Engineer: The target is a cell division inhibitor from Myxococcota, or possibly one domain of it: MPTFEKRTRIAATPEQVFAFHEAPDALERLTPPWEEVRIVEKSAGIGVGARVVMDTRLGPLWMRWVAEHTRYEKGRMFQDVQISGPFRRWEHTHQMDPDGEGGCWLVDHVEYALPVGALGALVAGRMVRRKLERMFDYRHELTQRICEGQR

The starting minibinder is: MKKKKKKKELKEAIEEFLFFLAYFAQRFEQMREKYKRALKSGASGKELKKLLKEIKDVLHDFLVNAPLFLPDIIKAAIKVLNGDDDDEKKR

The predicted pose of the binder on its target:
């Protein structure tokens, strides 16, 4: 099963990094400017059961994506899964781990299955991994810049 | 640098189209399974007709959207071919 992970050290406490992700406008801020996303609706907060409905773009096509939050540990982690969308399976875990020096390891871990089995996995999988890399590079850089600037 | 960027653009356009195909294959499979479950559960003719309309709508979405991927693929391919020709003339 394909996985993606990005791990970045941030000179801010896990609680600060978590609070950045819990802010009401976090989803909008964490969406890269090159991604066309329409947030159709979203629950307040990121607690268990919170949902996000959005439209995301693939070339000329708009695809509906519904995600639901499934785990929440205040100041440390939260998790969401795809309820409906373009993947066969999608599970995204956010972790804010102490780094032992007053800072934080921000870890994003994604477990996913592509909509087509082994036949399409080689080509579509490289595209998906590349898009995830670009997105989380952006998200981690932004989180680092904002959270470290708040110190 | 230019030649590498043009080949990257073509590769990405093709990859998007392949993902599009995979996405619709999944949607058709899900609709097929939904229809089979309805048959097994004894769904009414009215319910089955509604499901067939949903399948027709997915097919329509596929047919309307698939050609829209072609302009970007064609444009990117032309850029690569023109770049390759330029490199050959210089050698």
């Amino acid at each position: 099963m394909p996985t993606f992970e990005k791990r970045t050290r941030i000179a801010a406490t896990p609680e600060q990094v978590f609070a950045f992700h819990e802010a009401p406008d976090a989803l909008e801020r964490l969406t890269p400017p090159w991604e066309e996303v329409r947030i159709v609706e979203k629950s307040a907060g990121i607690g268990v059961g919170a949902r996000v409905v959005m439209d995301t773009r693939l070339g000329p096509l708009w695809m509906r994506w519904v995600a639901e939050h499934t785990r929440y540990e205040k100041g440390r982690m939260f998790q969401d899964v795809q309820i409906s969308g373009p993947f066969r399976r999608w599970e995204h875990t956010h972790q804010m781990d102490p780094d032992g020096e007053g800072g934080c390891w921000l870890v994003d871990h994604v477990e996913y299955a592509l909509p087509v089995g082994a036949l399409g996995a080689l080509v579509a999988g490289r595209m998906v991994r590349r898009k995830l890399e670009r997105m989380f590079d952006y998200r981690h850089e932004l989180t680092q810049r904002i959270c470290e600037g708040q110190r | 640098m230019k030649k590498k960027k043009k080949k990257k653009e073509l590769k990405e356009a093709i990859e998007e189209f392949l993902f599009f195909l995979a996405y619709f294959a999944q949607r058709f499979e899900q609709m097929r399974e939904k229809y089979k479950r309805a048959l097994k559960s004894g769904a009414s003719g009215k319910e089955l007709k509604k499901l067939l309309k949903e399948i027709k709508d997915v097919l329509h979405d596929f047919l309307v959207n698939a050609p829209l991927f072609l302009p970007d693929i064609i444009k990117a391919a032309i850029k690569v071919l023109n770049g390759d020709d330029d490199d050959e003339k210089k050698r």

Analyst: Every structure and binding outcome here is a computed prediction, with nothing measured.

Engineer: Take Glu15Gln/Glu16Tyr, in the binder's first helix. Glu15 rests on the target's Val123 and Met127 and forms a salt bridge with its Arg130, while Glu16 touches its Leu58. Is binding diminished?

Analyst: Yes, it is predicted to drop. Gln15 keeps Val123 and hydrogen-bonds to its backbone, but gives up Met127 and the salt bridge. Tyr16 covers the target's Leu58, Gly59 and Met127, while binder Phe69 leaves Leu58. The gains apparently don't offset the losses, and the starting design stays.

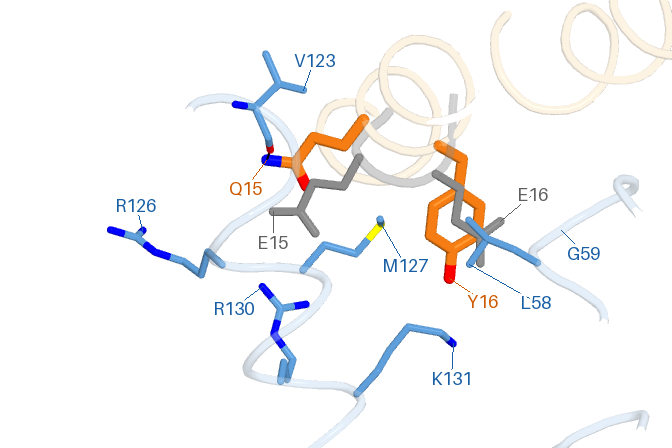
Glu15Gln/Glu16Tyr near the target's Leu58, Val123, Met127 and Arg130, with old side chains gray, new ones orange and target residues blue. These views use one predicted model apiece and draw its polar contacts as dashes; the text follows the consensus of the predictions, so the two can differ.

Engineer: Glu15Leu/Asn65Gln changes that glutamate again, along with a second-helix asparagine that touches the target's Leu61. How does it compare with the best design so far?

Analyst: It is predicted to bind worse. The variant has no reliable placement on the target, so there are no contacts to explain the drop.

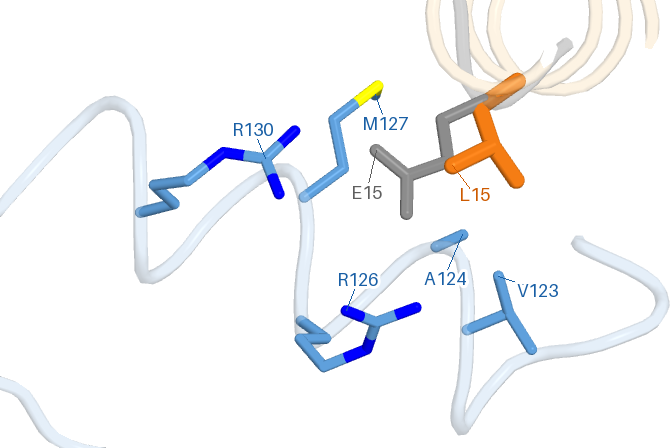
Glu15Leu with the target's Val123, Met127 and Arg130.

Engineer: In Asn65His/Phe69Val, Asn65 starts against the target's Leu61, and Phe69 against its Leu58 and Pro60. Does this variant hold on more tightly?

Analyst: Seemingly not; its modelled grip loosens. His65 touches both Pro60 and Leu61, but Val69 reaches only Pro60, and binder Glu12 loses its salt bridge to the target's Arg130. Valine may be too short to cover this nonpolar stretch, though either swap could be responsible.

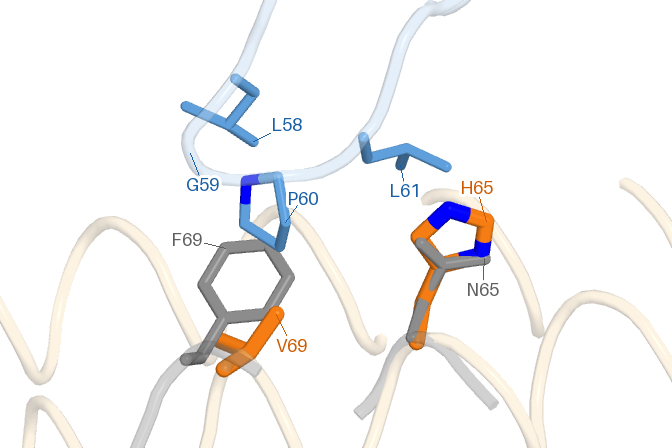
Asn65His/Phe69Val beside the target's Leu58, Pro60 and Leu61.

Engineer: In Glu16Met/Phe19Ile, Glu16 touches the target's Leu58, and Phe19 sits among its Leu58, Pro86, Pro115, Ala124, Met127 and Val128. Is binding unchanged?

Analyst: No, predicted binding goes down. Met16 adds Met127, but Ile19 loses both prolines and Val128. Binder Glu12 and Glu15 both let go of the target's Arg130, with Glu15 turning to Arg126, and binder Gln26 gains a hydrogen bond to the backbone of target Arg88. Isoleucine probably fills the hydrophobic pocket less well than a ring, although the pairing leaves that uncertain.

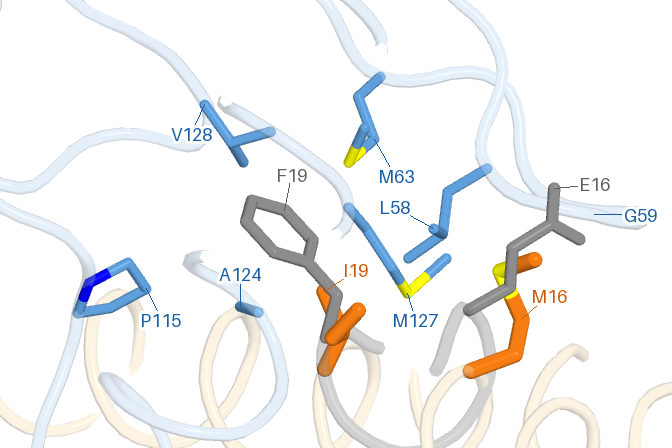
Glu16Met/Phe19Ile among the target's Leu58, Pro115, Met127 and Val128.

Engineer: With Lys11Asp/Leu18Tyr, the binder's lysine starts near the like charges of the target's Arg126 and Arg130, and its leucine lies on Val123. Does binding suffer?

Analyst: No, it is predicted to stay about the same. Asp11 makes no lasting contact, and Tyr18 lies on Val123 just as leucine does. Removing the repulsion and adding a ring bring no evident benefit together, so neither is kept.

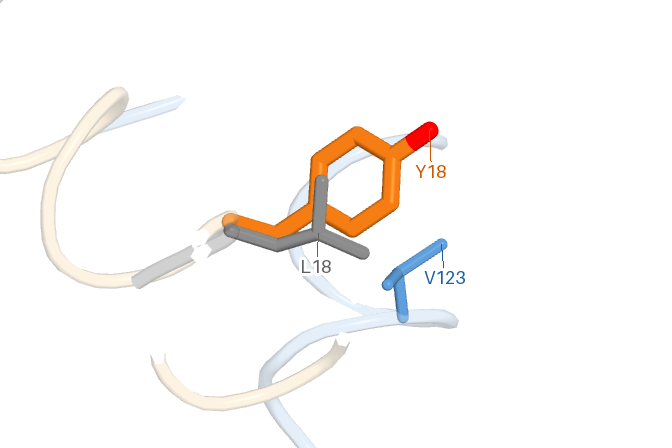
Leu18Tyr next to the target's Val123.

Engineer: Glu15Asn/Phe69Tyr replaces the binder's contacts with the target's Val123, Met127 and Arg130 at one position, and with Leu58 and Pro60 at the other. How does it compare?

Analyst: It is predicted to bind far worse, and no dependable bound arrangement emerges. Both swaps put polar groups beside nonpolar surface, which could be costly, but no contacts are available to support that.

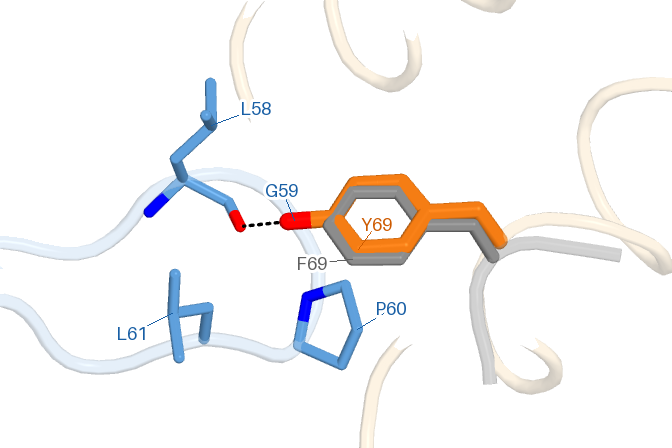
Phe69Tyr beside the target's Leu58, Pro60 and Leu61.

Engineer: Leu68Ile alters a second-helix residue resting on the target's Pro60. Is the hold any tighter?

Analyst: Apparently not; the predicted hold weakens. Ile68 still touches Pro60, but binder Phe69 loses the target's Leu58, and binder Glu12 loses Arg130. Isoleucine branches closer to the backbone than leucine, which may shift how the binder sits.

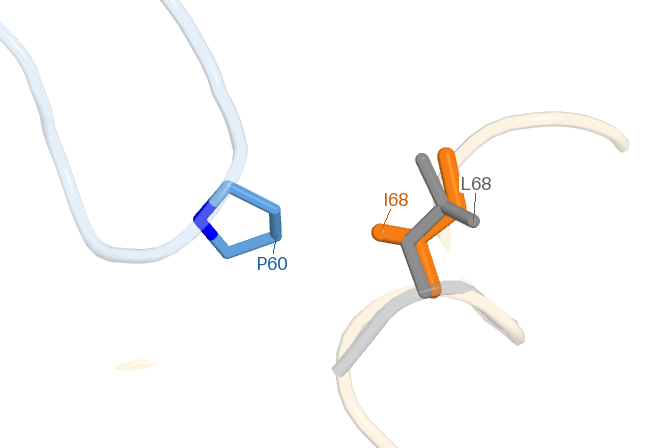
Leu68Ile against the target's Pro60.

Engineer: In Glu15Lys/Glu16Asp, Glu15 is again the partner of the target's Val123, Met127 and Arg130, and Glu16 of its Leu58. Does that leave binding as it is?

Analyst: No, predicted binding falls sharply, and the binder's position is too uncertain to read contacts from. Lysine would bring positive charge toward the target's arginines, and aspartate offers less carbon to lay against Leu58. Either might contribute.

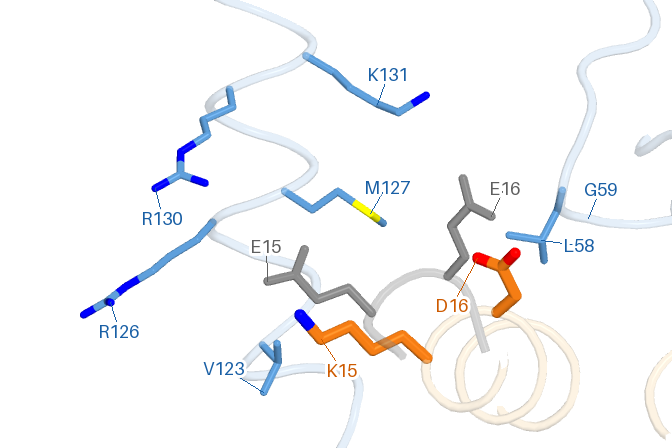
Glu15Lys/Glu16Asp near the target's Leu58, Arg126, Met127 and Arg130.

Engineer: Phe20Trp/Tyr23Leu changes two first-helix rings. Both touch the target's Leu61, and Tyr23 also meets Met63 and Pro86. Is binding diminished?

Analyst: Yes, in the prediction it is. Trp20 adds the target's Leu58 while binder Phe69 loses it, so the larger ring may simply displace a neighbor. Leu23 touches Pro86 and Pro115 but leaves Leu61 and Met63, suggesting that tyrosine spans this patch better. The two effects can't be separated.

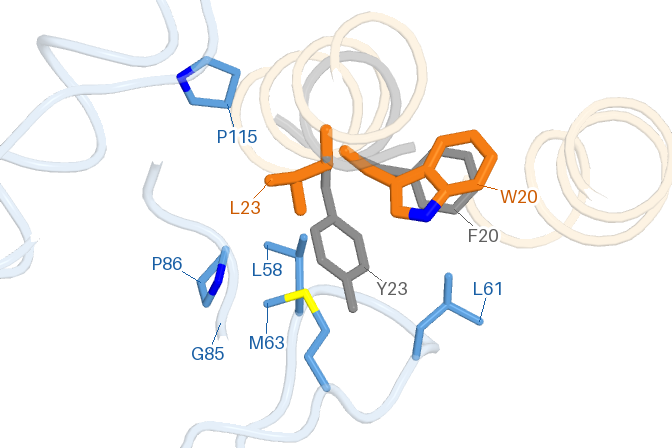
Phe20Trp/Tyr23Leu among the target's Leu58, Leu61, Met63, Pro86 and Pro115.

Engineer: Gln26Asn shortens a binder side chain that lies on the target's Pro115. How does it fare against the best design so far?

Analyst: Its predicted binding is worse. Asn26 still touches Pro115, but binder Phe19 no longer does, and the bridge from binder Glu12 to target Arg130 goes. A short polar side chain probably supports the packing against these loops less well.

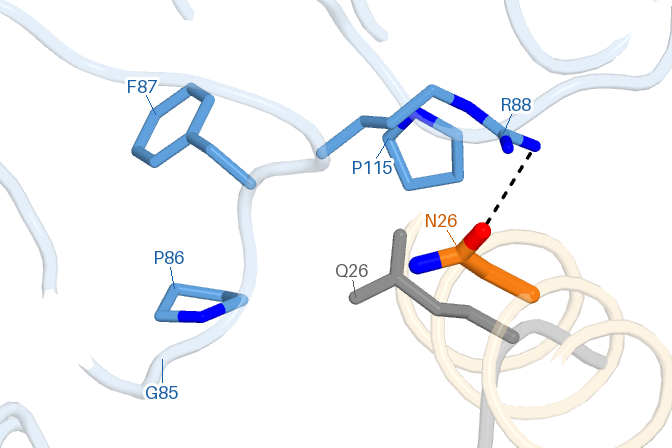
Gln26Asn beside the target's Pro86, Arg88 and Pro115.

Engineer: Glu15Gly/Ala22Gly removes the glutamate facing the target's Val123, Met127 and Arg130, and the methyl group against its Pro115 and Val116. Does this variant grip more tightly?

Analyst: Seemingly yes; predicted binding improves, making this the best design so far. Both glycines only graze the target, but between them binder Phe19 gains the target's Phe87 and Leu114. Glycine usually destabilizes a helix, yet here the extra room may let the ring settle deeper. Neither swap can take the credit alone, but the salt bridge at 15 is evidently dispensable.

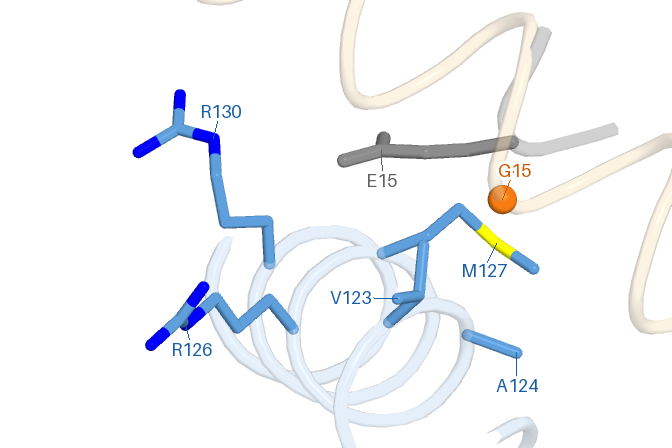
Glu15Gly facing the target's Val123, Ala124, Met127 and Arg130.

Engineer: On that new design comes Glu12Leu/Gly22Gln. Glu12 pairs with the target's Arg130, and Gly22 skims its Pro115 and Val116. Is binding unchanged?

Analyst: No, it goes down in the prediction. Leu12 trades the salt bridge for packing on Met127 and Arg130, Gln22 lies against Pro115 and Val116, and binder Leu18 gains the target's Gly120. The added contacts don't explain a drop. Perhaps glutamine refills useful room, or leucine is a poor replacement for the charge pair. Both swaps are discarded.

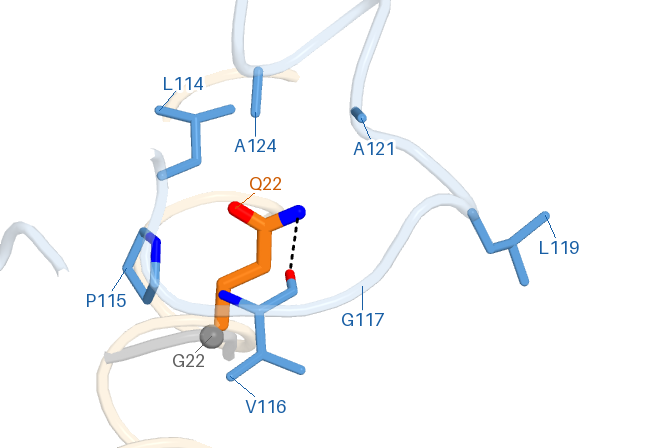
Gly22Gln beside the target's Leu114, Pro115 and Val116.

Engineer: Gln26Met goes onto the design with both glycines, where Gln26 touches the target's Pro115 and hydrogen-bonds to the backbone of its Gly85. Does binding weaken?

Analyst: No, it is predicted to strengthen, and this becomes the best design so far. Met26 lies across the target's Pro86, Phe87, Arg88 and Pro115, and binder Ile14 picks up the target's Val123. This swap stands alone, so it earns the credit. Long, flexible, nonpolar packing seems worth more here than the hydrogen bond, which also fits asparagine's result.

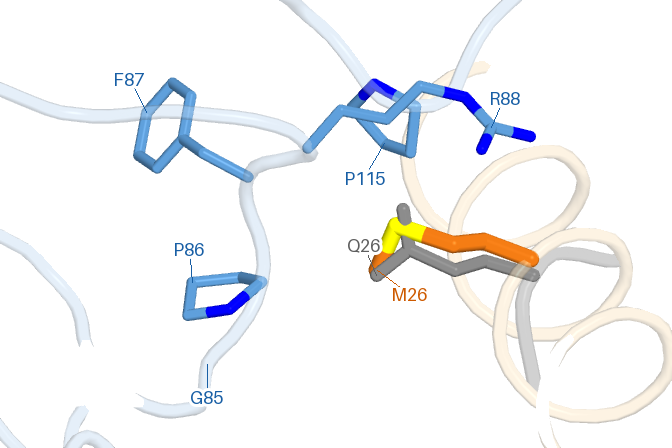
Gln26Met with the target's Gly85, Pro86, Phe87, Arg88 and Pro115.

Engineer: Lys11Leu/Glu12Tyr builds on that. Lys11 sits near the target's positive Arg126, and Glu12 now bridges to its Arg130 and Lys131. How does the variant compare?

Analyst: It is predicted to bind better, and both swaps carry forward. Leu11 only brushes the target's Val123, while Tyr12 packs along Met127, Arg130 and Lys131. Binder Lys8 no longer sits against the like-charged Arg130, and binder Glu16 loses a salt bridge to Lys131. A ring may cover those long side chains better than leucine can. Reduced repulsion could also help, although removing Lys11 in the earlier pair brings no gain.

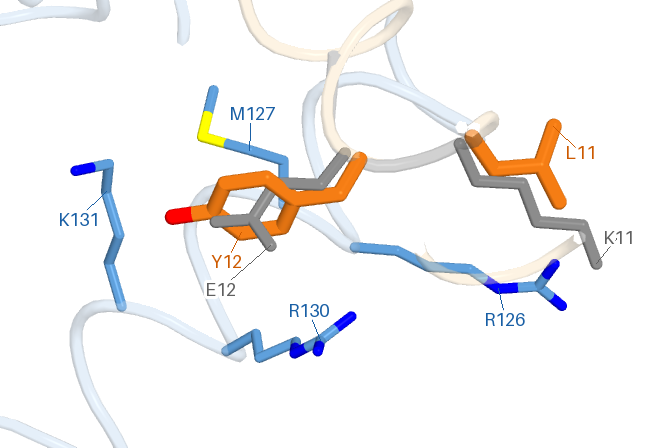
Lys11Leu/Glu12Tyr near the target's Arg126, Met127, Arg130 and Lys131.

Engineer: Phe19Ala trims a ring now surrounded by the target's Leu58, Pro86, Phe87, Leu114, Pro115, Met127 and Val128. Does the variant hold on more tightly?

Analyst: Seemingly not; the computed grip loosens. Ala19 retains only Leu58, and a new hydrogen bond from binder Tyr12 to target Lys131 doesn't compensate. The pocket is probably left underfilled, as with isoleucine, so Phe19 stays.

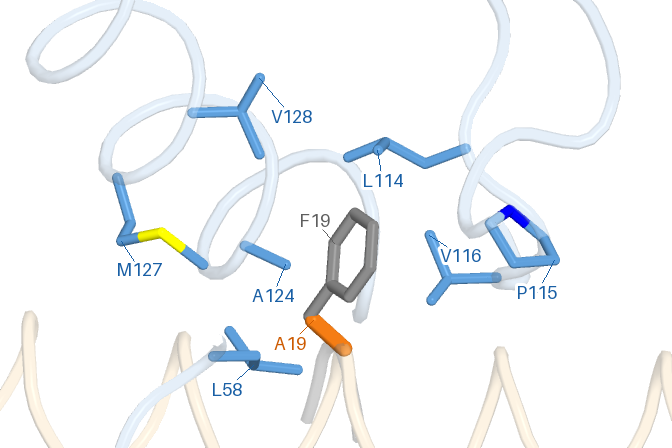
Phe19Ala among the target's Leu58, Leu114, Pro115, Met127 and Val128.

Engineer: Which design comes out best overall?

Analyst: The one carrying Lys11Leu/Glu12Tyr/Glu15Gly/Ala22Gly/Gln26Met, predicted to bind far better than the start, with a confidently modelled interface: MKKKKKKKELLYAIGEFLFFLGYFAMRFEQMREKYKRALKSGASGKELKKLLKEIKDVLHDFLVNAPLFLPDIIKAAIKVLNGDDDDEKKR

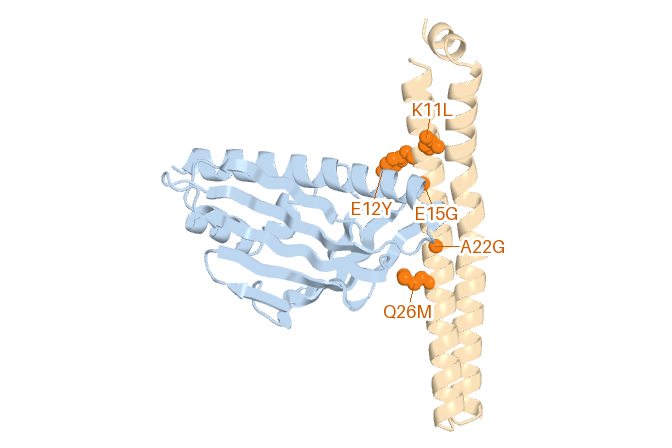
The final complex, with the target pale blue, the binder pale orange and side chains that differ from the start shown as orange spheres.

Engineer: What does this target want from a binder?

Analyst: The predictions favor mostly nonpolar packing, centered on a phenylalanine at binder position 19 in the pocket between the target's Leu58, Phe87, Leu114 and Met127. They favor glycines flanking it at 15 and 22, supported only as a pair. Position 26 suits methionine, stretched over the target's Pro86 to Arg88 and Pro115. Tyrosine at 12, together with leucine at 11, suits the helix bearing the target's Met127, Arg130 and Lys131.

The binder's Phe20, Tyr23, Phe24, Asn65, Leu68 and Phe69 cover the target's stretch from Leu58 to Met63, and no variant changing this group improves the prediction. Binder Ile14 and Leu18 rest on the target's Val123, binder Glu16 lies on its Leu58 and Met127, and binder Glu29 forms a salt bridge with its Arg88.

The predictions argue against shrinking Phe19, shortening position 26 to asparagine, or putting isoleucine at 68. More tentatively, since these come from paired swaps, they disfavor glutamine, leucine, asparagine or lysine at 15, glutamine at 22, and replacing the rings at 20, 23 and 69. Salt bridges to the target's Arg130 need not be preserved when closer packing can take their place.